The binding site on the cysteine rich repeat protein from Bauldia sp. poses a problem of mixed chemistry. Its largely helical surface sets alanines and larger hydrophobic side chains among acidic and basic ones, so a binder must cover nonpolar patches without burying charges that have no partner.

Target sequence: MAAAIFALCGLLGATGLHAETIGYGQAIRTLTSACGADLQRNCSGVKPGGGAIQACMAKHKADVSPNCIATVQVVFDLIAKRAEAQAAAPSLCANDARRHCSEFREGNARVLRCLIRPDIYRGVSKKCKQALTDAGWD

Starting antibody Fv: VH: EVQLQESGPSLVKPSQTLSLTCSVTGVSIGNELWNWIRKFPGNKFEYMGYIFDFIFEKYNPSLKSRISFTRDTSKNQFYLKLNSVTTEDTATYYCAIIGLVIWGAGTTVTVSS VL: DVVMTQSPVSLPVSLGDQASISCRSSQSLVSSNGNTYLHWFLQKPGQSPKLLIYKVSIRFSGVPDRFSGSGSGTDFTFKISRVEAEDLGVYFCFQSLQGHKTFGGGTKLEIK

This is the structural model for those sequences.
Amino acid sequence: MAAAIFALCGLLGATGLHAETIGYGQAIRTLTSACGADLQRNCSGVKPGGGAIQACMAKHKADVSPNCIATVQVVFDLIAKRAEAQAAAPSLCANDARRHCSEFREGNARVLRCLIRPDIYRGVSKKCKQALTDAGWD
Amino acid sequence: EVQLQESGPSLVKPSQTLSLTCSVTGVSIGNELWNWIRKFPGNKFEYMGYIFDFIFEKYNPSLKSRISFTRDTSKNQFYLKLNSVTTEDTATYYCAIIGLVIWGAGTTVTVSS
Amino acid sequence: DVVMTQSPVSLPVSLGDQASISCRSSQSLVSSNGNTYLHWFLQKPGQSPKLLIYKVSIRFSGVPDRFSGSGSGTDFTFKISRVEAEDLGVYFCFQSLQGHKTFGGGTKLEIK
């Protein structure tokens, strides 16, 4: 539990800020590690996409290991927190965007790309820097 | 822009199954946590649970064996089924995404004889 | 389960008054990283709920600065410094720390 979170923070440690969220790619790796045996045992040969893995895992839900179930719950909570963080980041960075990226409209993806430029990011507030890290945009 | 719209019956008889649909535009449903929430008369909200891409569901314990969620990616729709309804299931039902930032308009369901 | 207790149930005010709403949780809402997952929603008549305050005190985009939130651990307060007619509706606190998320019972803000 704690080791997985610390490993994610260490791998992402670009500025010493730590995300309380994970991206889709890290989520898949974590789930593969914890649930791989359950997938092979119950859903071997099922091709991803169209809900096929989900349908297969639902069919075999009683045979899924306790570790896999626990890991799924943690990972889904972290994905949900990332979604919340992505929704909140424009608000948390509004002042920084006006100060440093005024040629772009607020809430625009171009504004967020501007804020992460190294020459701009250096002057971005700590509140906004943390918001970008939690959103997975740094 | 992302939009959610609930649909289904406005009146259901006790002991029947309530079936609701959340139709989604502006985002593909494959990589999101999809939530159902209901609001009872008297302004009391109840979080009903979620479904995610690997068919991992988490349901409110109070709804246990009565509730299930499904989805159809080809139609970009999420579904709620609630079995064995009683008058206490009369509520406005909402679907929501992005950590409950984006909500549907809600659909009111009355359970009555 | 985390129980969210909100008071008062009804809050009659005059326009221009200060309004204050209390929310208590049965468990700490602080994550292992120190974030506090307590939020405030407003539902105006005939509308879907809208997020006003994120993680205790952070105003969401477009929310006027007369709205504020404070608190820690299990005790939280939402305030409106000067109530306007557009602020009327039902306010809810909401916790998202646990996978099973819970709402407060709501506070109806209405004109005296």

All structures and binding outcomes here are predictions from modeled complexes, not measurements. Binder residues carry H: for the heavy chain or L: for the light chain, target residues have no prefix, and numbering is sequential along each chain.

## Mutant 1

H:V101F/L:Y54N/L:F60L alters CDR-H3, the light framework and CDR-L2. The starting design has no reliable placement on the target, so the old residues have no assignable contacts. By the model, the mutant is less likely to bind. Its own placement is also uncertain, which leaves the decline unexplained, and the start remains the running best.

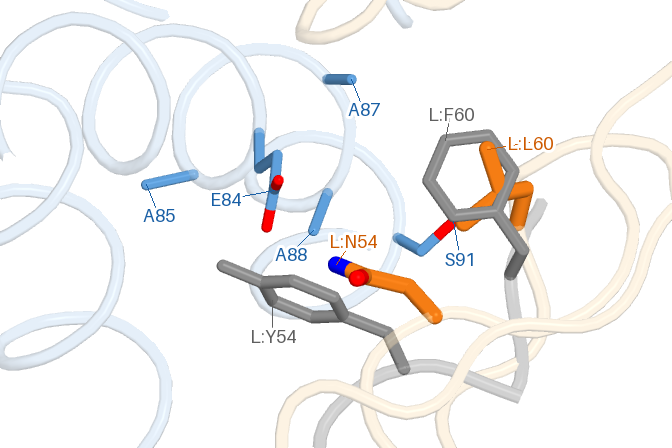
L:Y54N/L:F60L is shown near E84, A87, A88 and S91, with old side chains in gray, new ones in orange and target residues in blue. Dashes in these pictures mark polar contacts in a single prediction; the text counts only contacts that most of the models share.

## Mutant 2

H:V101L/L:S31K/L:I58F enlarges two hydrophobic residues and adds a positive charge to CDR-L1, again at positions without defined contacts. The combination is inferior to the start by the score and is dropped. No dependable pose emerges to show which change is responsible.

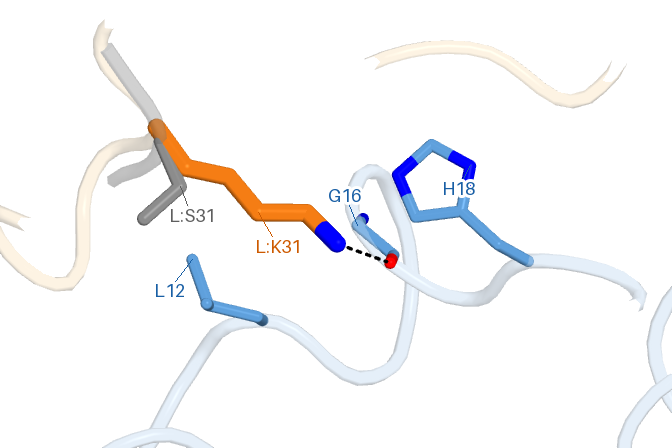
L:S31K is shown near L12, G16 and H18, with the old binder laid onto the new pose.

## Mutant 3

H:I55M replaces a branched CDR-H2 side chain, whose partners are undefined, with a flexible one. The mutant is about as likely to bind as the start, by the model. The swap preserves hydrophobic character, the complex remains unresolved, and H:I55 stays.

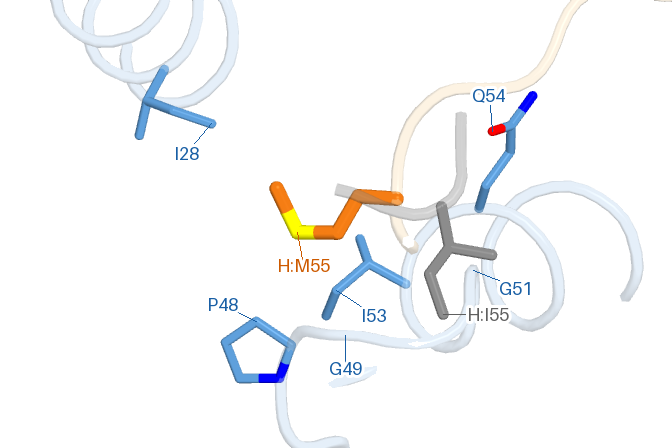
H:I55M is overlaid on the new pose beside I28, P48, G49 and Q54.

## Mutant 4

H:E57I exchanges a CDR-H2 glutamate with no established contacts for a nonpolar residue. This mutant is superior by the score and becomes the running best. H:I57 rests against G50 in a glycine-rich target loop. Glycine offers no countercharge, so isoleucine may be easier to accommodate there than a carboxylate that would have to shed water.

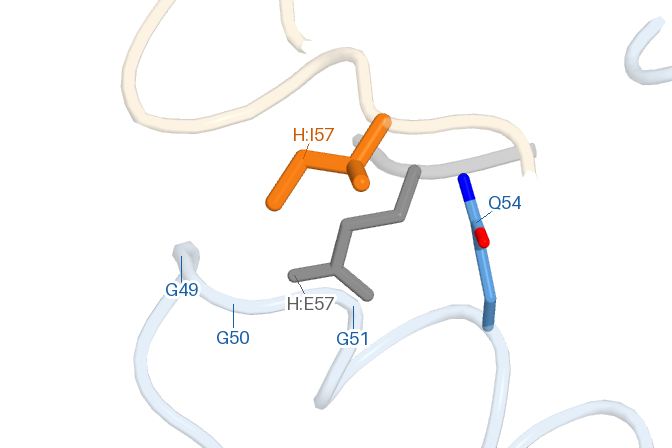
H:E57I is overlaid on the new pose beside G49, G50, G51 and Q54.

## Mutant 5

H:N31D/H:E32N/H:L100S shifts a negative charge along CDR-H1 and puts a small polar residue in CDR-H3. None of the old residues touches the target consistently. The mutant is far more likely to bind, by the model, and all three changes carry forward.

H:S100 lies against A87, while H:D31 and H:N32 still lack stable partners. Elsewhere, H:G99 gains a backbone-to-backbone hydrogen bond with A88, H:Y50 meets A80 and L:Y54 meets L92, although H:I98 loses A87. The smaller serine may let CDR-H3 settle closer to the helix, but its contribution cannot be separated from those of the CDR-H1 changes.

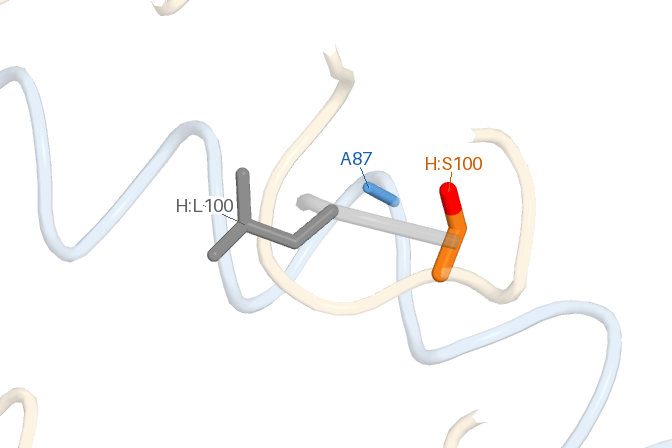
H:L100S is overlaid on the new pose beside A87.

## Mutant 6

L:S32N/L:K55N/L:S96R changes each light-chain CDR. In the running best, L:S32 grazes E20, L:K55 forms a salt bridge with D134, and L:S96 hydrogen bonds to E84. By the score, the mutant is far inferior, and it is discarded. The model can no longer place the binder reliably. Loss of the salt bridge and crowding by arginine near E84 are both plausible causes, though neither is tested alone.

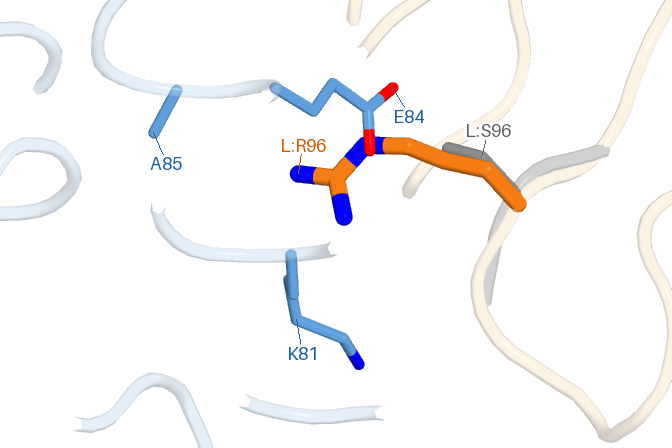
L:S96R is laid onto the earlier design's pose near K81, E84 and A85.

## Mutant 7

H:Y50F removes the hydroxyl from a CDR-H2 tyrosine that hydrogen bonds to the F76 backbone and contacts A80. The score is essentially unchanged, so the running best keeps tyrosine. Phenylalanine retains the A80 contact without the hydrogen bond, suggesting that the hydroxyl adds little net benefit.

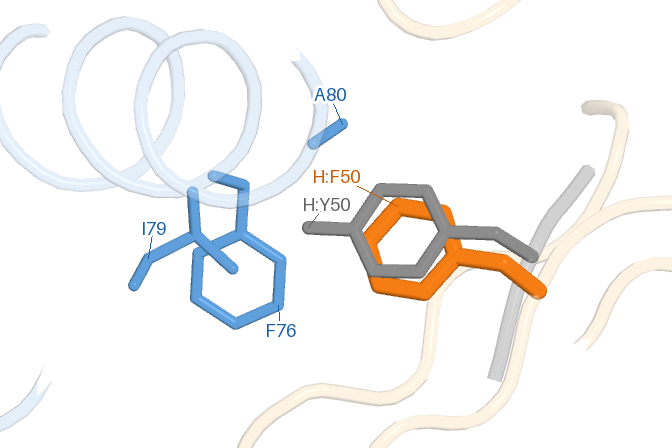
H:Y50F is shown with F76, I79 and A80.

## Mutant 8

L:Y37R replaces a CDR-L1 tyrosine that hydrogen bonds to E20 and lies against both E20 and K81. The model rates this mutant far less likely to bind, and tyrosine stays. No trustworthy pose remains. Arginine could in principle pair with E20, but it also brings positive charge toward K81 and removes the aromatic ring, which may outweigh that attraction.

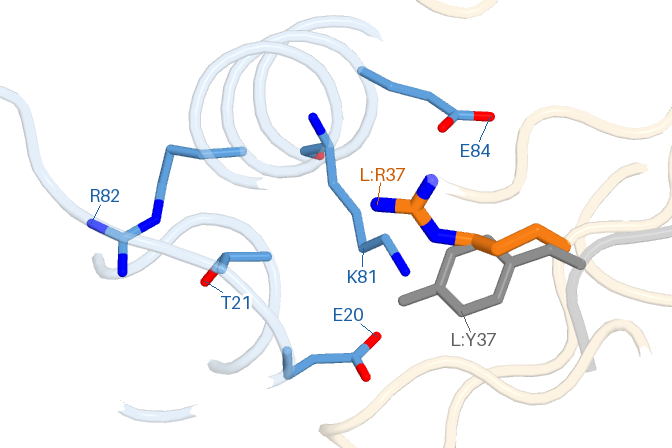
L:Y37R is laid onto the earlier design's pose near E20, K81, R82 and E84.

## Mutant 9

L:F60P substitutes proline for a CDR-L2 phenylalanine that contacts A88 and S91. The result is about level with the running best by the score and is not adopted. Proline only brushes S91 and L92. The bond from H:G99 to A88 and the packing of L:Y54 against E84 disappear, while L:N35 gains contact with E20 and L:K101 forms a salt bridge with E84. These gains and losses may roughly cancel.

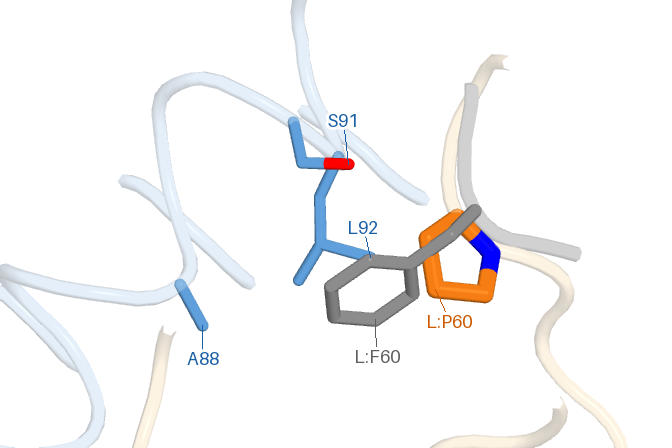
L:F60P is shown with A88, S91 and L92.

## Mutant 10

H:F56E puts a carboxylate in place of a CDR-H2 ring that sits among Y24, A27, I28, L31, V75, F76 and I79. Binding becomes far less likely, by the model, and the change is rejected. The mutant has no well-defined pose. The probable reason is that this hydrophobic patch offers glutamate little compensation for losing its surrounding water.

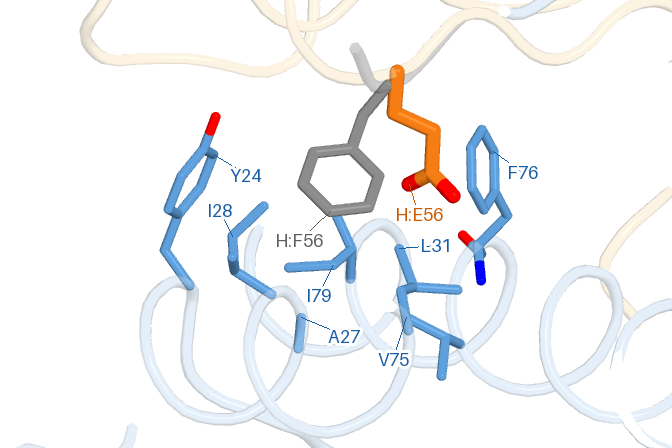
H:F56E is laid onto the earlier design's pose among Y24, I28, L31, F76 and I79.

## Mutant 11

L:N33S shortens a CDR-L1 residue that touches E20 and hydrogen bonds to it. Superior by the score, this mutant becomes the running best. Serine makes the same kinds of contact with E20, so the contacts alone do not explain the gain. A compact hydroxyl may simply fit beside the carboxylate more easily than an amide.

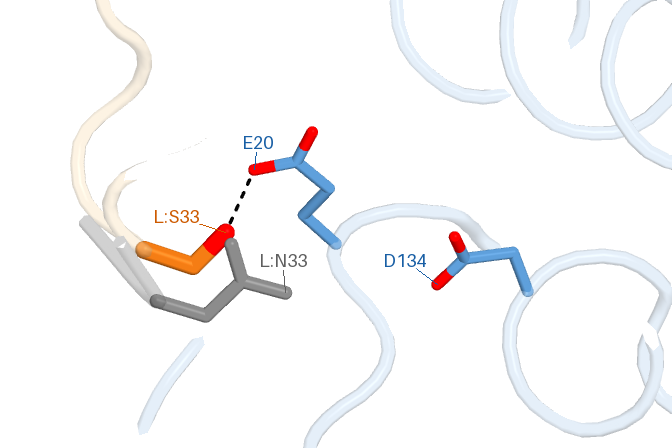
L:N33S is shown with E20 and D134.

## Mutant 12

H:G99R adds a long, charged side chain to the CDR-H3 residue whose backbone bonds to that of A88. The mutant proves far inferior by the score, and glycine is retained. The backbone bond is gone, and arginine makes only glancing contact with A83. H:S100 loses A87, H:F56 loses I79, and L:Y54 loses its hydrogen bond to E84, although H:F52 picks up I79. Such dispersed losses suggest that the added bulk displaces the loop and shifts both chains on the target.

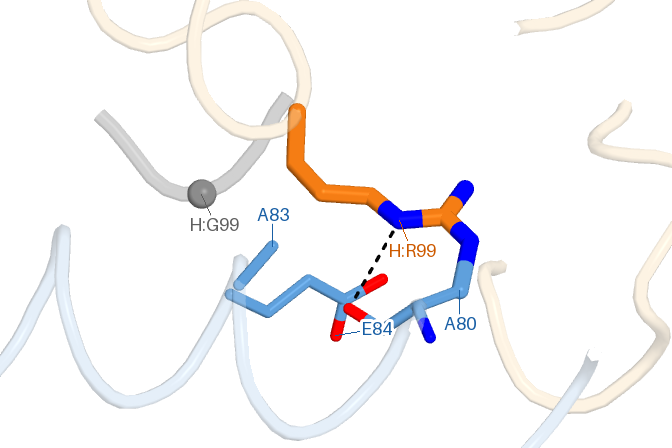
H:G99R is overlaid on the new pose beside A80, A83 and E84.

## Mutant 13

H:F56I substitutes a smaller aliphatic side chain for the ring that now contacts Y24, A27, I28, L31, F76 and I79. This mutant is less likely to bind, by the model, and is set aside. Isoleucine keeps Y24, I28, F76 and I79 but no longer reaches A27 or L31. The packing of H:Y50 against A80 and the bond from H:G99 to A88 also lapse. The penalty is milder than with glutamate, suggesting that the patch rewards both nonpolar character and the reach of the ring.

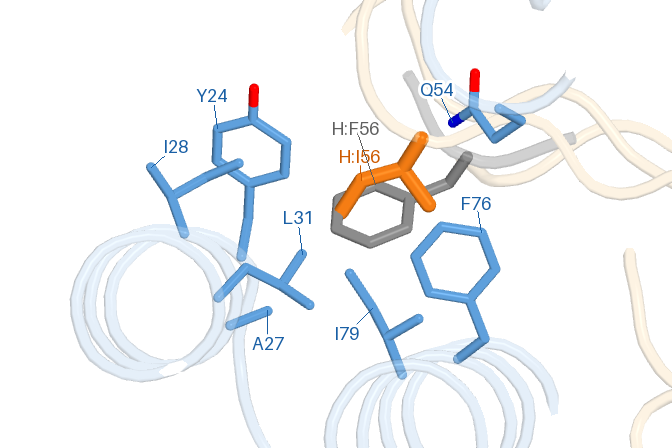
H:F56I is shown with Y24, A27, I28, L31, F76 and I79.

## Mutant 14

H:F56A/H:I97L/H:G99D changes the ring in the hydrophobic patch, a CDR-H3 isoleucine that skims A87, and the glycine bonded to A88. The combination is far inferior by the score and is not kept. Its placement is too uncertain to assign contacts. Alanine probably leaves the patch uncovered, and aspartate may crowd the helix. Both ideas fit the earlier single changes, but no individual effect is isolated here.

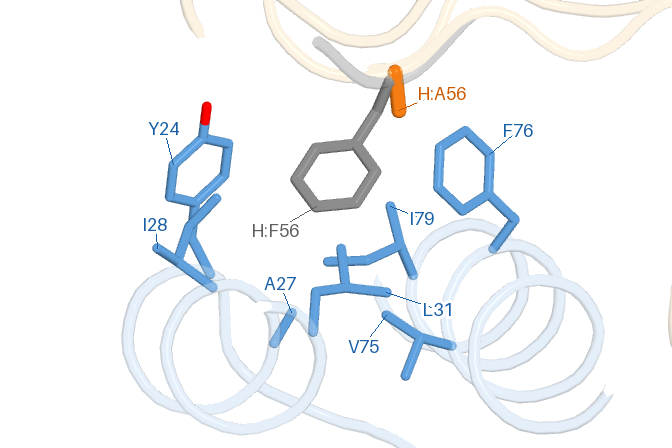
H:F56A is laid onto the earlier design's pose among Y24, I28, L31, F76 and I79.

## The best design and what the target favors

Mutant 11 is the best design overall, carrying H:N31D/H:E32N/H:E57I/H:L100S/L:N33S. It is far more likely to bind than the start, by the model, and its interface is predicted with moderate confidence.

Final sequence: VH: EVQLQESGPSLVKPSQTLSLTCSVTGVSIGDNLWNWIRKFPGNKFEYMGYIFDFIFIKYNPSLKSRISFTRDTSKNQFYLKLNSVTTEDTATYYCAIIGSVIWGAGTTVTVSS VL: DVVMTQSPVSLPVSLGDQASISCRSSQSLVSSSGNTYLHWFLQKPGQSPKLLIYKVSIRFSGVPDRFSGSGSGTDFTFKISRVEAEDLGVYFCFQSLQGHKTFGGGTKLEIK

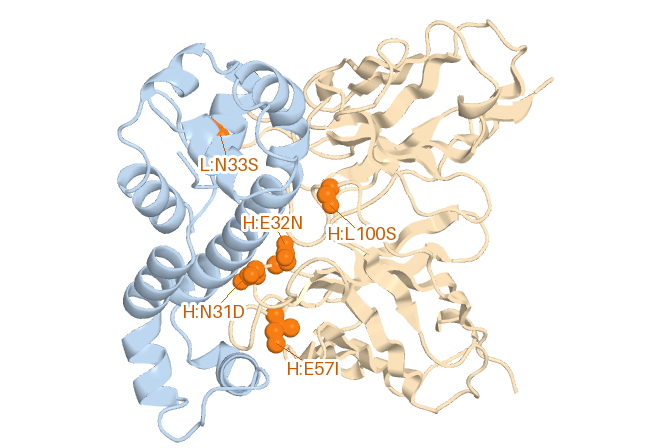
The whole final complex shows the target in pale blue, the binder in pale orange, and side chains that differ from the start as orange spheres.

The predictions favor a heavy chain that covers the nonpolar surface. H:F56 supplies a large aromatic group to the patch around I28, L31 and F76, with H:L33, H:Y50, H:F52, H:F54 and H:I55 extending the coverage and H:K58 pairing with D77. Either tyrosine or phenylalanine serves at H:50. Isoleucine is preferred to glutamate at H:57, although its G50 contact is not evident in the final complex. Beside A87 and A88, the favored design has small residues, with H:G99 making the backbone bond and H:S100 next to it.

From the light chain, the predictions favor polar partners for the target's acids. L:S31, L:S33, L:N35 and L:Y37 offer neutral hydrogen-bond donors to E20, L:Y54 and L:S96 do so for E84, and L:K55 supplies a countercharge to D134. The model disfavors charge or reduced size at H:56, bulk at H:99, and arginine at L:37, where a nearby target acid is not enough to make a positive charge helpful.